# What a Patch of Ribosomal Protein uL23 Asks of an Antibody

Some protein surfaces offer a binder one kind of chemistry. This one mixes several: oily side chains sit close to a cluster of acidic ones, and exposed backbone runs between them. A good binder has to cover the oily parts, answer the negative charge and satisfy the polar backbone, all at once.

The target is the large ribosomal subunit protein uL23 from a Candidatus Saccharibacteria bacterium, possibly just one domain of it. The binder is an antibody Fv, a paired heavy-chain and light-chain variable domain. Residues are numbered sequentially along each chain.

Target sequence: MTPITLKPVITEKSMTMAAKGVYMFDVNPRANKPLIATAVKDQFKVDATQVRILIIKGKVKKFKGVEGQRKDKKRAYVTVKKGQKIAVFEINEEAK

Starting binder: VH: QVQLQQSGPELVKPGVSVKISCKASGYDFTNQWMYWVKQRPGQGLEWIGWILPGYGVIKYNEKFKGKATLTADTSSSTASMQLSSLTSEDSAVYFCARLSKKAYFYWGQGTSVTVSS VL: DIVLTQSPASLAVSLGQRATISCRASESNYTSFRTTFNWYQQKPGQPPKLLIYRASNLESGIPARFSGSGSRTDFTLTINPVEADDVATYYCQQLKGVLVTFGSGTKLEIK

Backbone model:
Amino acid sequence: MTPITLKPVITEKSMTMAAKGVYMFDVNPRANKPLIATAVKDQFKVDATQVRILIIKGKVKKFKGVEGQRKDKKRAYVTVKKGQKIAVFEINEEAK
Amino acid sequence: QVQLQQSGPELVKPGVSVKISCKASGYDFTNQWMYWVKQRPGQGLEWIGWILPGYGVIKYNEKFKGKATLTADTSSSTASMQLSSLTSEDSAVYFCARLSKKAYFYWGQGTSVTVSS
Amino acid sequence: DIVLTQSPASLAVSLGQRATISCRASESNYTSFRTTFNWYQQKPGQPPKLLIYRASNLESGIPARFSGSGSRTDFTLTINPVEADDVATYYCQQLKGVLVTFGSGTKLEIK
Repeated sequence: MTPITLKPVITEKSMTMAAKGVYMFDVNPRANKPLIATAVKDQFKVDATQVRILIIKGKVKKFKGVEGQRKDKKRAYVTVKKGQKIAVFEINEEAK
Repeated sequence: QVQLQQSGPELVKPGVSVKISCKASGYDFTNQWMYWVKQRPGQGLEWIGWILPGYGVIKYNEKFKGKATLTADTSSSTASMQLSSLTSEDSAVYFCARLSKKAYFYWGQGTSVTVSS
Repeated sequence: DIVLTQSPASLAVSLGQRATISCRASESNYTSFRTTFNWYQQKPGQPPKLLIYRASNLESGIPARFSGSGSRTDFTLTINPVEADDVATYYCQQLKGVLVTFGSGTKLEIK
């Protein structure tokens, strides 16, 4: 079984959501909500209260009339227990 | 306690590549942002890009895409920047800098690169 | 695109007088929640040295004659009184999330 990869998504939007306790990750295609919650607890020592998954469709490409699809991205939105934070997203917390 | 030790000065000819290293200690290298900044003689500070070492997440200033390549080796706590196809415009001091949680930089000592033309 | 306009480019001030350096961010829809301003001092051959973080917080070990003020898009570094050791170039820095921008610098000299 391939380990769950949690690759932080780093954009202005993702950092804004992180300030509200929602963390974005690109994850393995085989990841599901329970696996992501476990991986978040194991890797970041935080408790996921909600996991939402978005599939970002890959570029559709036809080859000799046969439809093929570029690699999809699976993105997870992980809400953590109130008061918990994921350190990689923790910058400028006192500016508010 | 936080230290960023950069590699020594480079004097190189146009057209070659150079790799600058930045060895980190005293903090969690894997989970904290490392920036690279260029400063040409008598001029200001210009960010090149950043790397999040433990996750392979990298962002470049568009100006430096194709010029700079950022890497990190978490086992040695070393960030590196390669500058390719050097010209006289690349002569500068290059800094690595760690972004603190208070949103300011801890700076390395700088690495001077001189491209003799 | 955020542009930091720092003025003046150079400044000559008598010992014991006040120096004022300003930094203005271009307009945008950024929020102060994710944005901060810092001030650095840089002497030749050295990396920048933090003076002020988050607009107005004096870094440990920096003399109280340095102060920062301002909000939103307009920020000021004040040195009062100016001493000989303050001859340097001063830079403002904005962080918006992880996006960094630097001011063009102000060279301070004693006249």

The structures and binding effects described here are computed, not measured; they are plausible, but they remain predictions. Whether any of these designs binds in reality is unknown.

On the target, Ile10, Val88 and Ile91 form much of the oily surface, with Pro8 and Phe44 nearby. Glu12, Glu90, Glu93 and Glu94 supply negative charge, and Asn92 is a polar contact point. In the starting model, the heavy chain mostly covers the oily side, while light-chain Arg54 and Lys96 form salt bridges with Glu94 and Glu12.

Each round below applies one or two mutations to the best design so far.

## Round 1: heavy-chain Tyr55 and light-chain Thr36

This round put valine in place of heavy-chain Tyr55 (CDR-H2) and leucine in place of light-chain Thr36 (CDR-L1). Against the target, the double mutant was predicted to perform far worse than the best design so far, so the start was kept. Tyr55 had rested on Pro8 and Phe44, while Thr36 only grazed Asn92. The new complex could not be modelled reliably, leaving no new contacts to compare. Losing the broad aromatic ring may have hurt, but the leucine could share the blame.

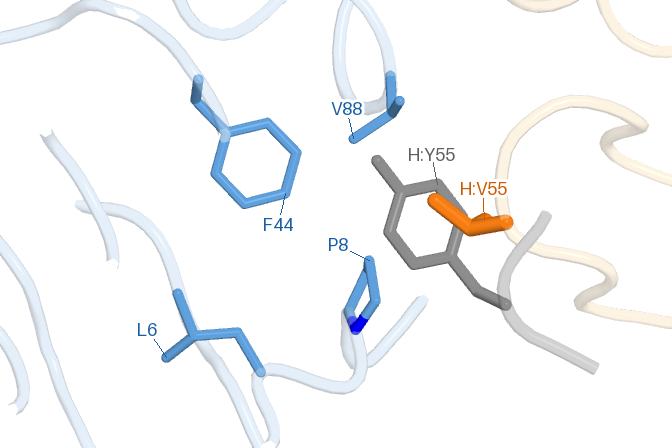
Heavy-chain Tyr55 (gray) and the valine that replaces it (orange), with target residues Leu6, Pro8, Phe44 and Val88 in blue. Only one of the repeated predictions is pictured each time, with dashes for its possible hydrogen bonds; a bond that most other predictions lack is treated as absent in the text.

## Round 2: heavy-chain Gly56 and Leu99

Here serine replaced heavy-chain Gly56 (CDR-H2) and isoleucine replaced heavy-chain Leu99 (CDR-H3). Once both were adopted, the binder was predicted to bind about as before, and neither was carried forward. Isoleucine still covered Ile91, as leucine had, and residue 56 stayed at the edge of Lys7. Leucine and isoleucine are similar in size and oiliness, which probably explains the easy swap. The model also lost a backbone hydrogen bond from Lys101 to Asn92 and the Arg54 salt bridge, with no clear predicted cost.

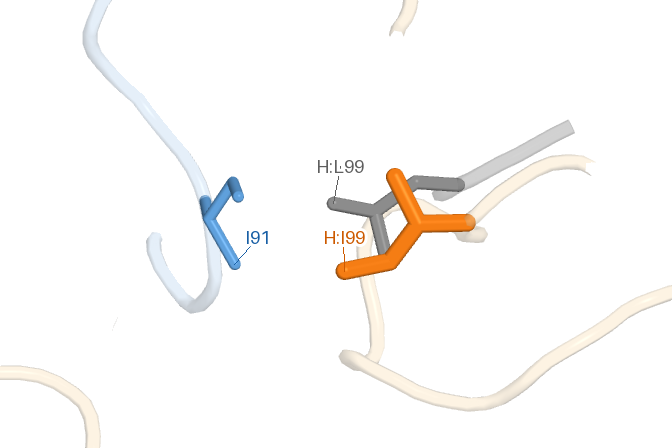
Isoleucine in place of heavy-chain Leu99, beside target residue Ile91.

## Round 3: heavy-chain Val57 and light-chain Lys96

Alanine took the place of heavy-chain Val57 (CDR-H2), and leucine that of light-chain Lys96 (CDR-L3). Regarding the target, this variant was predicted to be a far worse binder than the best design so far, and it was dropped. Val57 had covered Lys7 and Ile10, and Lys96 had paired with Glu12. No dependable bound model emerged to show what replaced those contacts. One mutation trims an oily side chain and the other removes a positive charge facing an acid; either loss could plausibly matter.

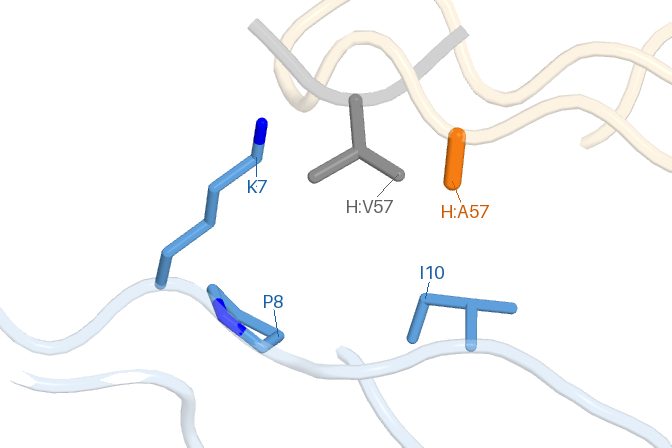
Alanine in place of heavy-chain Val57, near target residues Lys7, Pro8 and Ile10.

## Round 4: heavy-chain Lys102 and light-chain Gly97

Glycine replaced heavy-chain Lys102 (CDR-H3), and valine replaced light-chain Gly97 (CDR-L3). The pair's affinity probably rises above that of the best design so far, so both mutations were carried forward. Residue 102 had no steady target contact before or after. Val97 gained packing against Met15 and a backbone hydrogen bond to Asn92, while light-chain Phe33 newly reached Met15 and Thr16. Arg54 lost its contacts with Glu94. The added oily side chain likely helps, though the mutations were not separated.

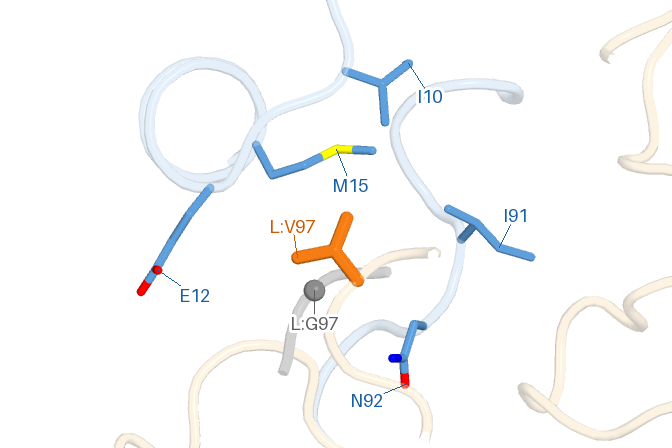
Valine in place of light-chain Gly97, near target residues Ile10, Glu12, Met15, Ile91 and Asn92.

## Round 5: heavy-chain Leu52 and light-chain Thr31

The mutations were glutamine in place of heavy-chain Leu52 (CDR-H2) and serine in place of light-chain Thr31 (CDR-L1). In this binder, the combination was predicted to reduce binding, and it was not kept. Gln52 still lay against Val88, and residue 31 still only brushed Glu12. Heavy-chain Trp50 even gained contact with Ile10. A polar glutamine is probably a poorer partner for an oily valine than leucine is, even when the contact survives.

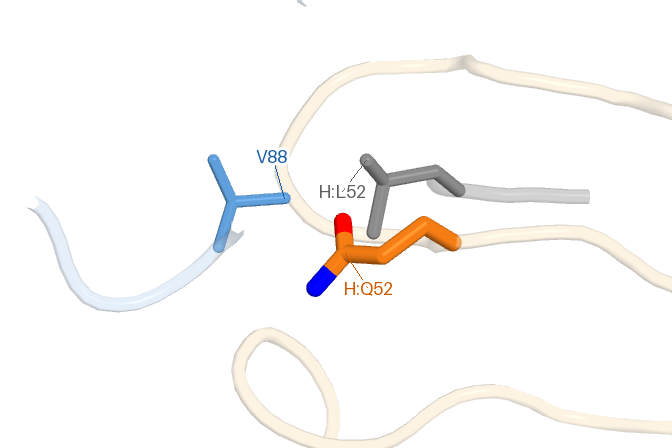
Glutamine in place of heavy-chain Leu52, facing target residue Val88.

## Round 6: light-chain Arg34 and Thr36

Two CDR-L1 residues changed: lysine replaced light-chain Arg34, and serine replaced light-chain Thr36. With both in place, binding was predicted to fall, and the best design so far stood. Arg34 had touched Met15 and Asn92, hydrogen-bonded to the backbone of Phe89 and Ile91, and formed a salt bridge with Glu93. Lys34 kept only the packing on Asn92. Thr36's hydrogen bond to Asn92 also vanished with serine. Lys96 regained its salt bridge with Glu12, evidently not enough to compensate. The model does not show which mutation mattered more.

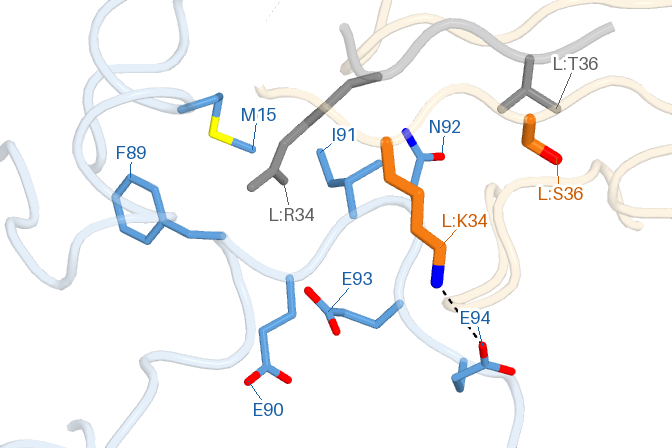
Lysine in place of light-chain Arg34 and serine in place of Thr36, with target residues Met15, Phe89, Glu90, Ile91, Asn92, Glu93 and Glu94.

## Round 7: heavy-chain Lys101 and light-chain Val97

Leucine replaced heavy-chain Lys101 (CDR-H3), and aspartate replaced light-chain Val97 (CDR-L3). Against the target, this form was predicted to perform far worse than the best design so far, and it was discarded. Lys101 had only skimmed Ile91 and Asn92, whereas Val97 packed on Met15. No trustworthy complex was predicted for the mutant. Aspartate brings negative charge to an oily contact with acidic residues nearby, a likely problem, though the loss of Lys101's positive charge may also count.

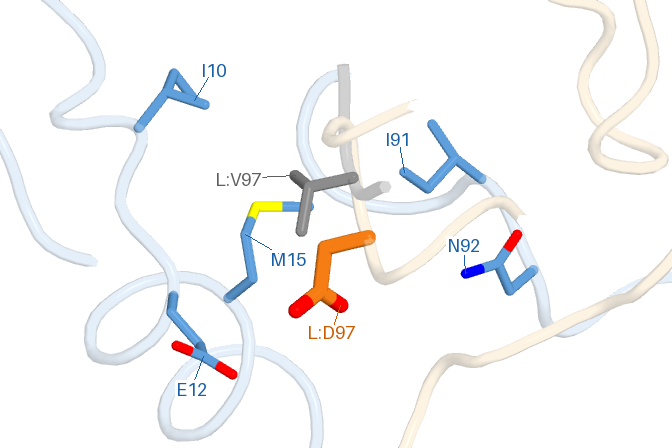
Aspartate in place of light-chain Val97, near target residues Ile10, Glu12, Met15, Ile91 and Asn92.

## Round 8: light-chain Arg34 and Leu95

Proline replaced light-chain Arg34 (CDR-L1), and tyrosine replaced light-chain Leu95 (CDR-L3). Once these were adopted, the binder was predicted to bind about as before, so they were not carried forward. Pro34 kept the backbone hydrogen bond to Asn92 but lost arginine's other contacts. Tyr95 gave up its own backbone hydrogen bond to Asn92 and packed on Ile91 instead. That new aromatic contact may have offset some losses, but the contact list alone does not settle it.

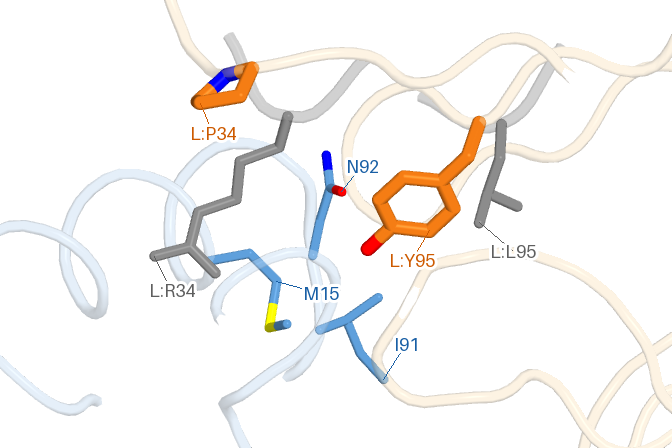
Proline in place of light-chain Arg34 and tyrosine in place of Leu95, with the old binder laid onto the new pose beside target residues Met15, Ile91 and Asn92.

## Round 9: heavy-chain Tyr55

This round made a single mutation: phenylalanine in place of heavy-chain Tyr55 (CDR-H2). Regarding the target, the variant was predicted to be about as good a binder as the best design so far, which stayed unchanged. Phe55 still covered Pro8 and Phe44, though contact with Val88 was lost. The two side chains differ only by a hydroxyl group, so the aromatic ring probably does most of the work here.

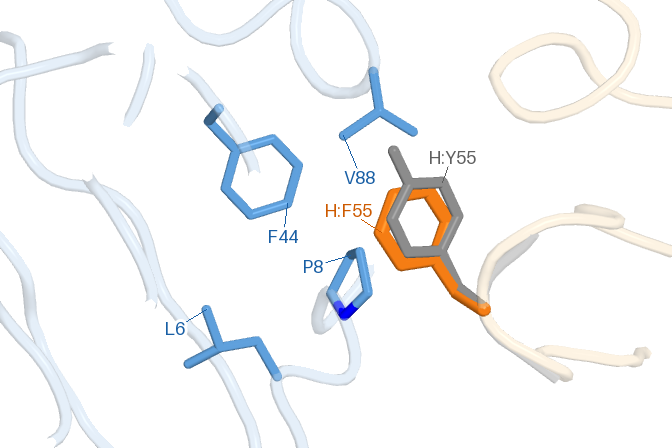
Phenylalanine in place of heavy-chain Tyr55, near target residues Leu6, Pro8, Phe44 and Val88.

## Round 10: heavy-chain Ser100 and light-chain Arg34

Arginine replaced heavy-chain Ser100 (CDR-H3), and tyrosine replaced light-chain Arg34 (CDR-L1). The variant's affinity probably stays roughly level with that of the best design so far, and neither mutation was kept. Arg100 found no steady partner. Tyr34 packed on Thr16 but lost arginine's polar and charged contacts, and light-chain Phe33 lost Met15 and Thr16. Heavy-chain Asn31, Trp50 and Val57 gained oily contacts, which may have balanced the account.

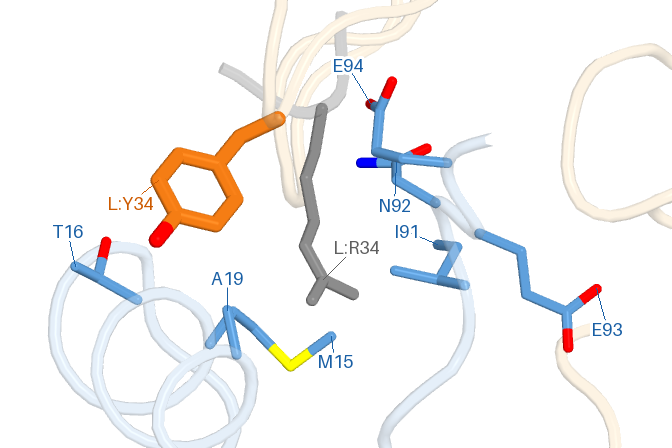
Tyrosine in place of light-chain Arg34, with target residues Met15, Thr16, Ala19, Ile91, Asn92, Glu93 and Glu94.

## Round 11: heavy-chain Gln32

Serine replaced heavy-chain Gln32 in CDR-H1, with no other change. In this binder, the mutation was predicted to boost binding, so it was carried forward. Residue 32 had no steady target contact in either form. Trp50 gained packing on Ile10, but the same gain appeared in earlier rounds without a predicted improvement. The contacts therefore don't explain this result.

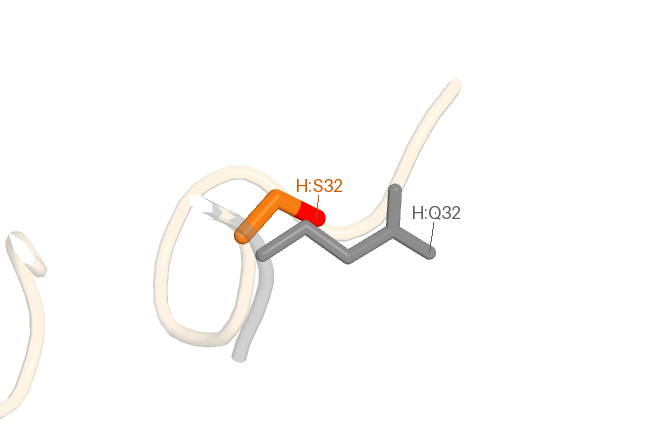
Serine in place of heavy-chain Gln32, a position with no target residue close enough to be drawn.

## Round 12: light-chain Arg34 and Val97

Aspartate replaced light-chain Arg34 (CDR-L1), and isoleucine replaced light-chain Val97 (CDR-L3). With both in place, binding was predicted to fall, and the best design so far was retained. Asp34 merely grazed Asn92, losing the salt bridge with Glu93. Ile97 packed on Glu12 and Met15 but lost its backbone hydrogen bond to Asn92. Putting a negative charge near the target's acidic cluster is a likely handicap, though isoleucine's share is unresolved.

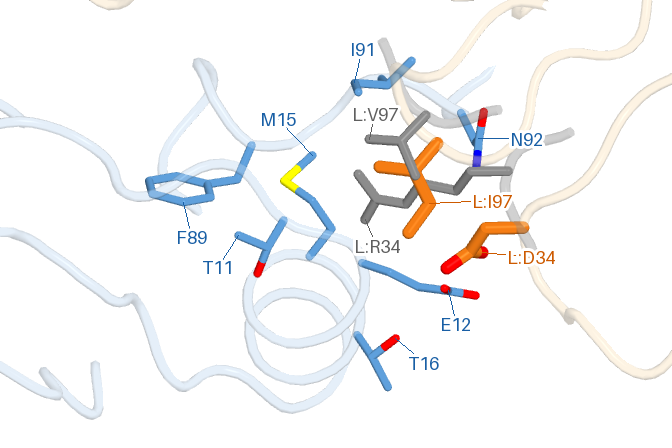
Aspartate in place of light-chain Arg34 and isoleucine in place of Val97, near target residues Thr11, Glu12, Met15, Thr16, Phe89, Ile91 and Asn92.

## Round 13: heavy-chain Trp33 and Leu99

Tyrosine replaced heavy-chain Trp33 (CDR-H1), and isoleucine replaced heavy-chain Leu99 (CDR-H3). Against the target, this form was predicted to perform better than the best design so far, and both mutations were carried forward. Tyr33 kept packing on Ile10 and Ile91 and added a side-chain hydrogen bond to the backbone of Val88. Ile99 still covered Ile91. Tyrosine can pair an aromatic surface with a polar group, which may suit this spot, but the two mutations were not tested apart in this design.

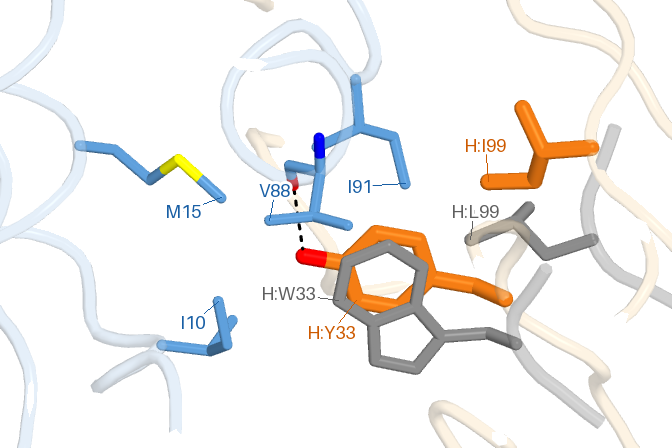
Tyrosine in place of heavy-chain Trp33 and isoleucine in place of Leu99, near target residues Ile10, Met15, Val88 and Ile91.

## Round 14: heavy-chain Tyr33 and light-chain Phe33

Phenylalanine replaced heavy-chain Tyr33 (CDR-H1), and leucine replaced light-chain Phe33 (CDR-L1). Once both were adopted, the binder was predicted to bind the target more loosely, and it was set aside. Heavy-chain Phe33 still covered Ile10 and Ile91 but lost the hydrogen bond to Val88's backbone. Light-chain Leu33 lost Met15 and only skimmed Thr16 and Ala19. The missing hydroxyl and the missing aromatic ring are both plausible causes.

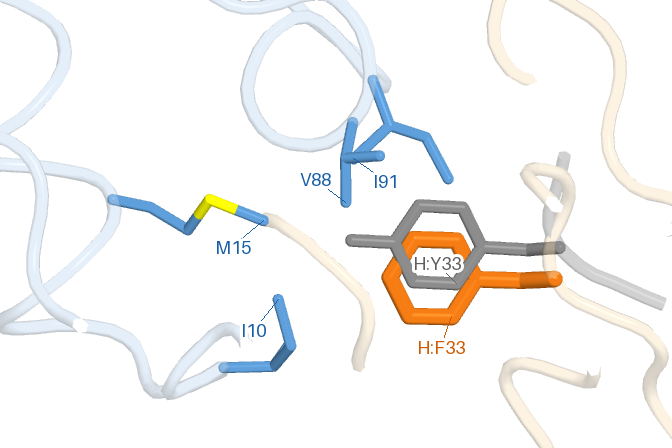
Phenylalanine in place of heavy-chain Tyr33, near target residues Ile10, Met15, Val88 and Ile91.

## Round 15: heavy-chain Lys101 and light-chain Phe33

Arginine replaced heavy-chain Lys101 (CDR-H3), and arginine also replaced light-chain Phe33 (CDR-L1). Regarding the target, the variant was predicted to be a worse binder than the best design so far, and it went no further. Arg101 came only within loose reach of Glu90, Glu93 and Glu94. Light-chain Arg33 left Met15, Thr16 and Ala19 for a faint touch on Asn92. Swapping an oily ring for a charged chain probably suits that contact poorly.

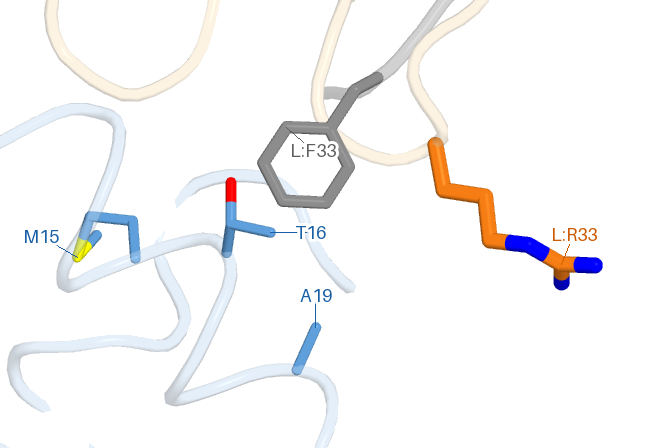
Arginine in place of light-chain Phe33, near target residues Met15, Thr16 and Ala19.

## Round 16: heavy-chain Asn31 and light-chain Arg34

Tryptophan replaced heavy-chain Asn31 (CDR-H1), and leucine replaced light-chain Arg34 (CDR-L1). The variant's affinity probably sinks far below that of the best design so far, which remained in place. Trp31 touched Val88 less firmly than asparagine had. Leu34 kept a backbone hydrogen bond to Asn92 and packed on Thr16, but lost the salt bridge with Glu93. Val57 and light-chain Phe33 also lost oily contacts. Since proline and tyrosine at position 34 cost little in their own pairings, losing arginine alone does not explain the size of this drop.

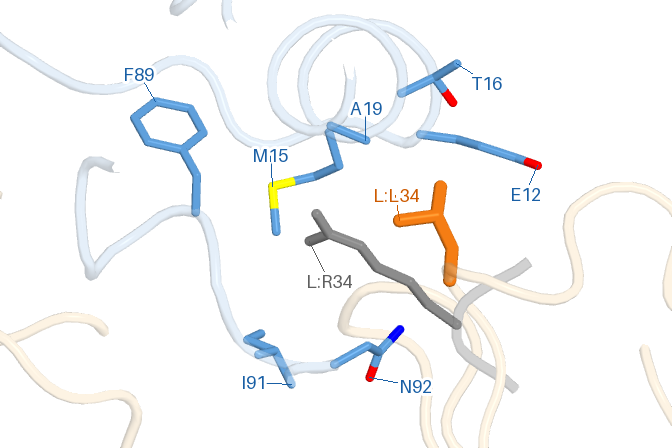
Leucine in place of light-chain Arg34, near target residues Glu12, Met15, Thr16, Ala19, Phe89, Ile91 and Asn92.

## Round 17: heavy-chain Tyr33 and Ile99

Phenylalanine replaced heavy-chain Tyr33 (CDR-H1), and threonine replaced heavy-chain Ile99 (CDR-H3). In this binder, the pair was predicted to reduce binding by a large margin, and it was rejected. Phe33 kept Ile10 but lost both Ile91 and the hydrogen bond to Val88's backbone. Thr99 had no steady target contact, where Ile99 had covered Ile91. Threonine is smaller and more polar than isoleucine, a likely drawback against an oily partner, but the two effects remain entangled.

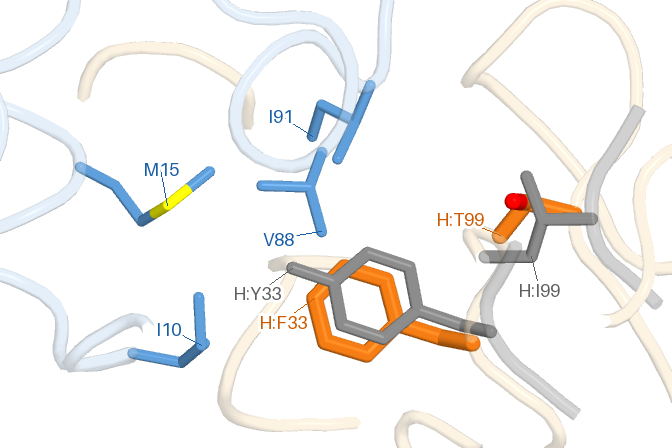
Phenylalanine in place of heavy-chain Tyr33 and threonine in place of Ile99, near target residues Ile10, Met15, Val88 and Ile91.

## The overall best design

The best design overall is the one from Round 13. It carries Ser32, Tyr33, Ile99 and Gly102 in the heavy chain and Val97 in the light chain, and it is predicted to bind far better than the start.

Final binder: VH: QVQLQQSGPELVKPGVSVKISCKASGYDFTNSYMYWVKQRPGQGLEWIGWILPGYGVIKYNEKFKGKATLTADTSSSTASMQLSSLTSEDSAVYFCARISKGAYFYWGQGTSVTVSS VL: DIVLTQSPASLAVSLGQRATISCRASESNYTSFRTTFNWYQQKPGQPPKLLIYRASNLESGIPARFSGSGSRTDFTLTINPVEADDVATYYCQQLKVVLVTFGSGTKLEIK

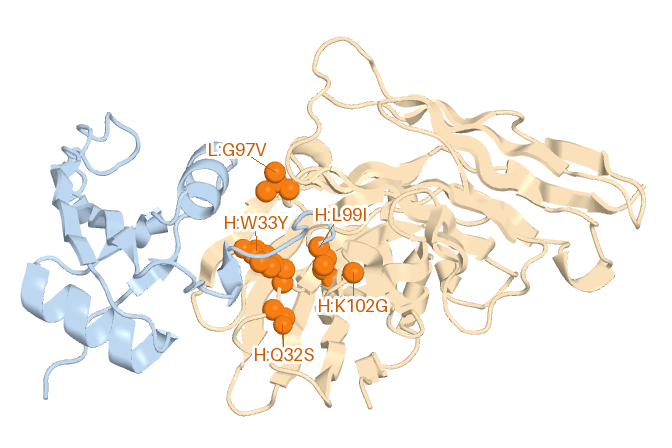
The whole final complex, with the target in pale blue, the binder in pale orange and the side chains that differ from the start as orange spheres.

## What this target wants from a binder

On the heavy-chain side, the predictions favor an oily surface with a few polar touches. Position 55 wants an aromatic ring: phenylalanine did about as well as tyrosine, while valine appeared in a much weaker pair. Position 33 seems to favor tyrosine, which covers Ile10 and Ile91 and hydrogen-bonds to Val88's backbone; phenylalanine there appeared only in weaker pairs. Position 99 accepts leucine or isoleucine against Ile91, but threonine looks risky. Leucine at 52 and valine at 57 are the safer choices on present evidence, though their replacements were tested only in pairs.

On the light-chain side, phenylalanine at 33 suits Met15, Thr16 and Ala19; leucine and arginine both came with weaker predicted binding, again in pairs. Valine at 97 fits beside Met15, and aspartate there is best avoided. Lysine at 96 can answer Glu12, and threonine at 36 can hydrogen-bond to Asn92, but neither contribution was isolated.

Light-chain Arg34 carries a warning. It makes many contacts, including a salt bridge with Glu93, yet proline and tyrosine came with little predicted change. A long contact list does not prove that a residue is indispensable. Aspartate is still a poor bet so close to the target's acids.

Overall, the predictions favor keeping oily and aromatic side chains over the oily patch, keeping added negative charge away from the glutamates, and preserving the hydrogen bonds around Val88 and Asn92. Heavy-chain position 32 adds a last caution: a residue with no steady target contact can still shift the prediction, for reasons the contacts do not reveal.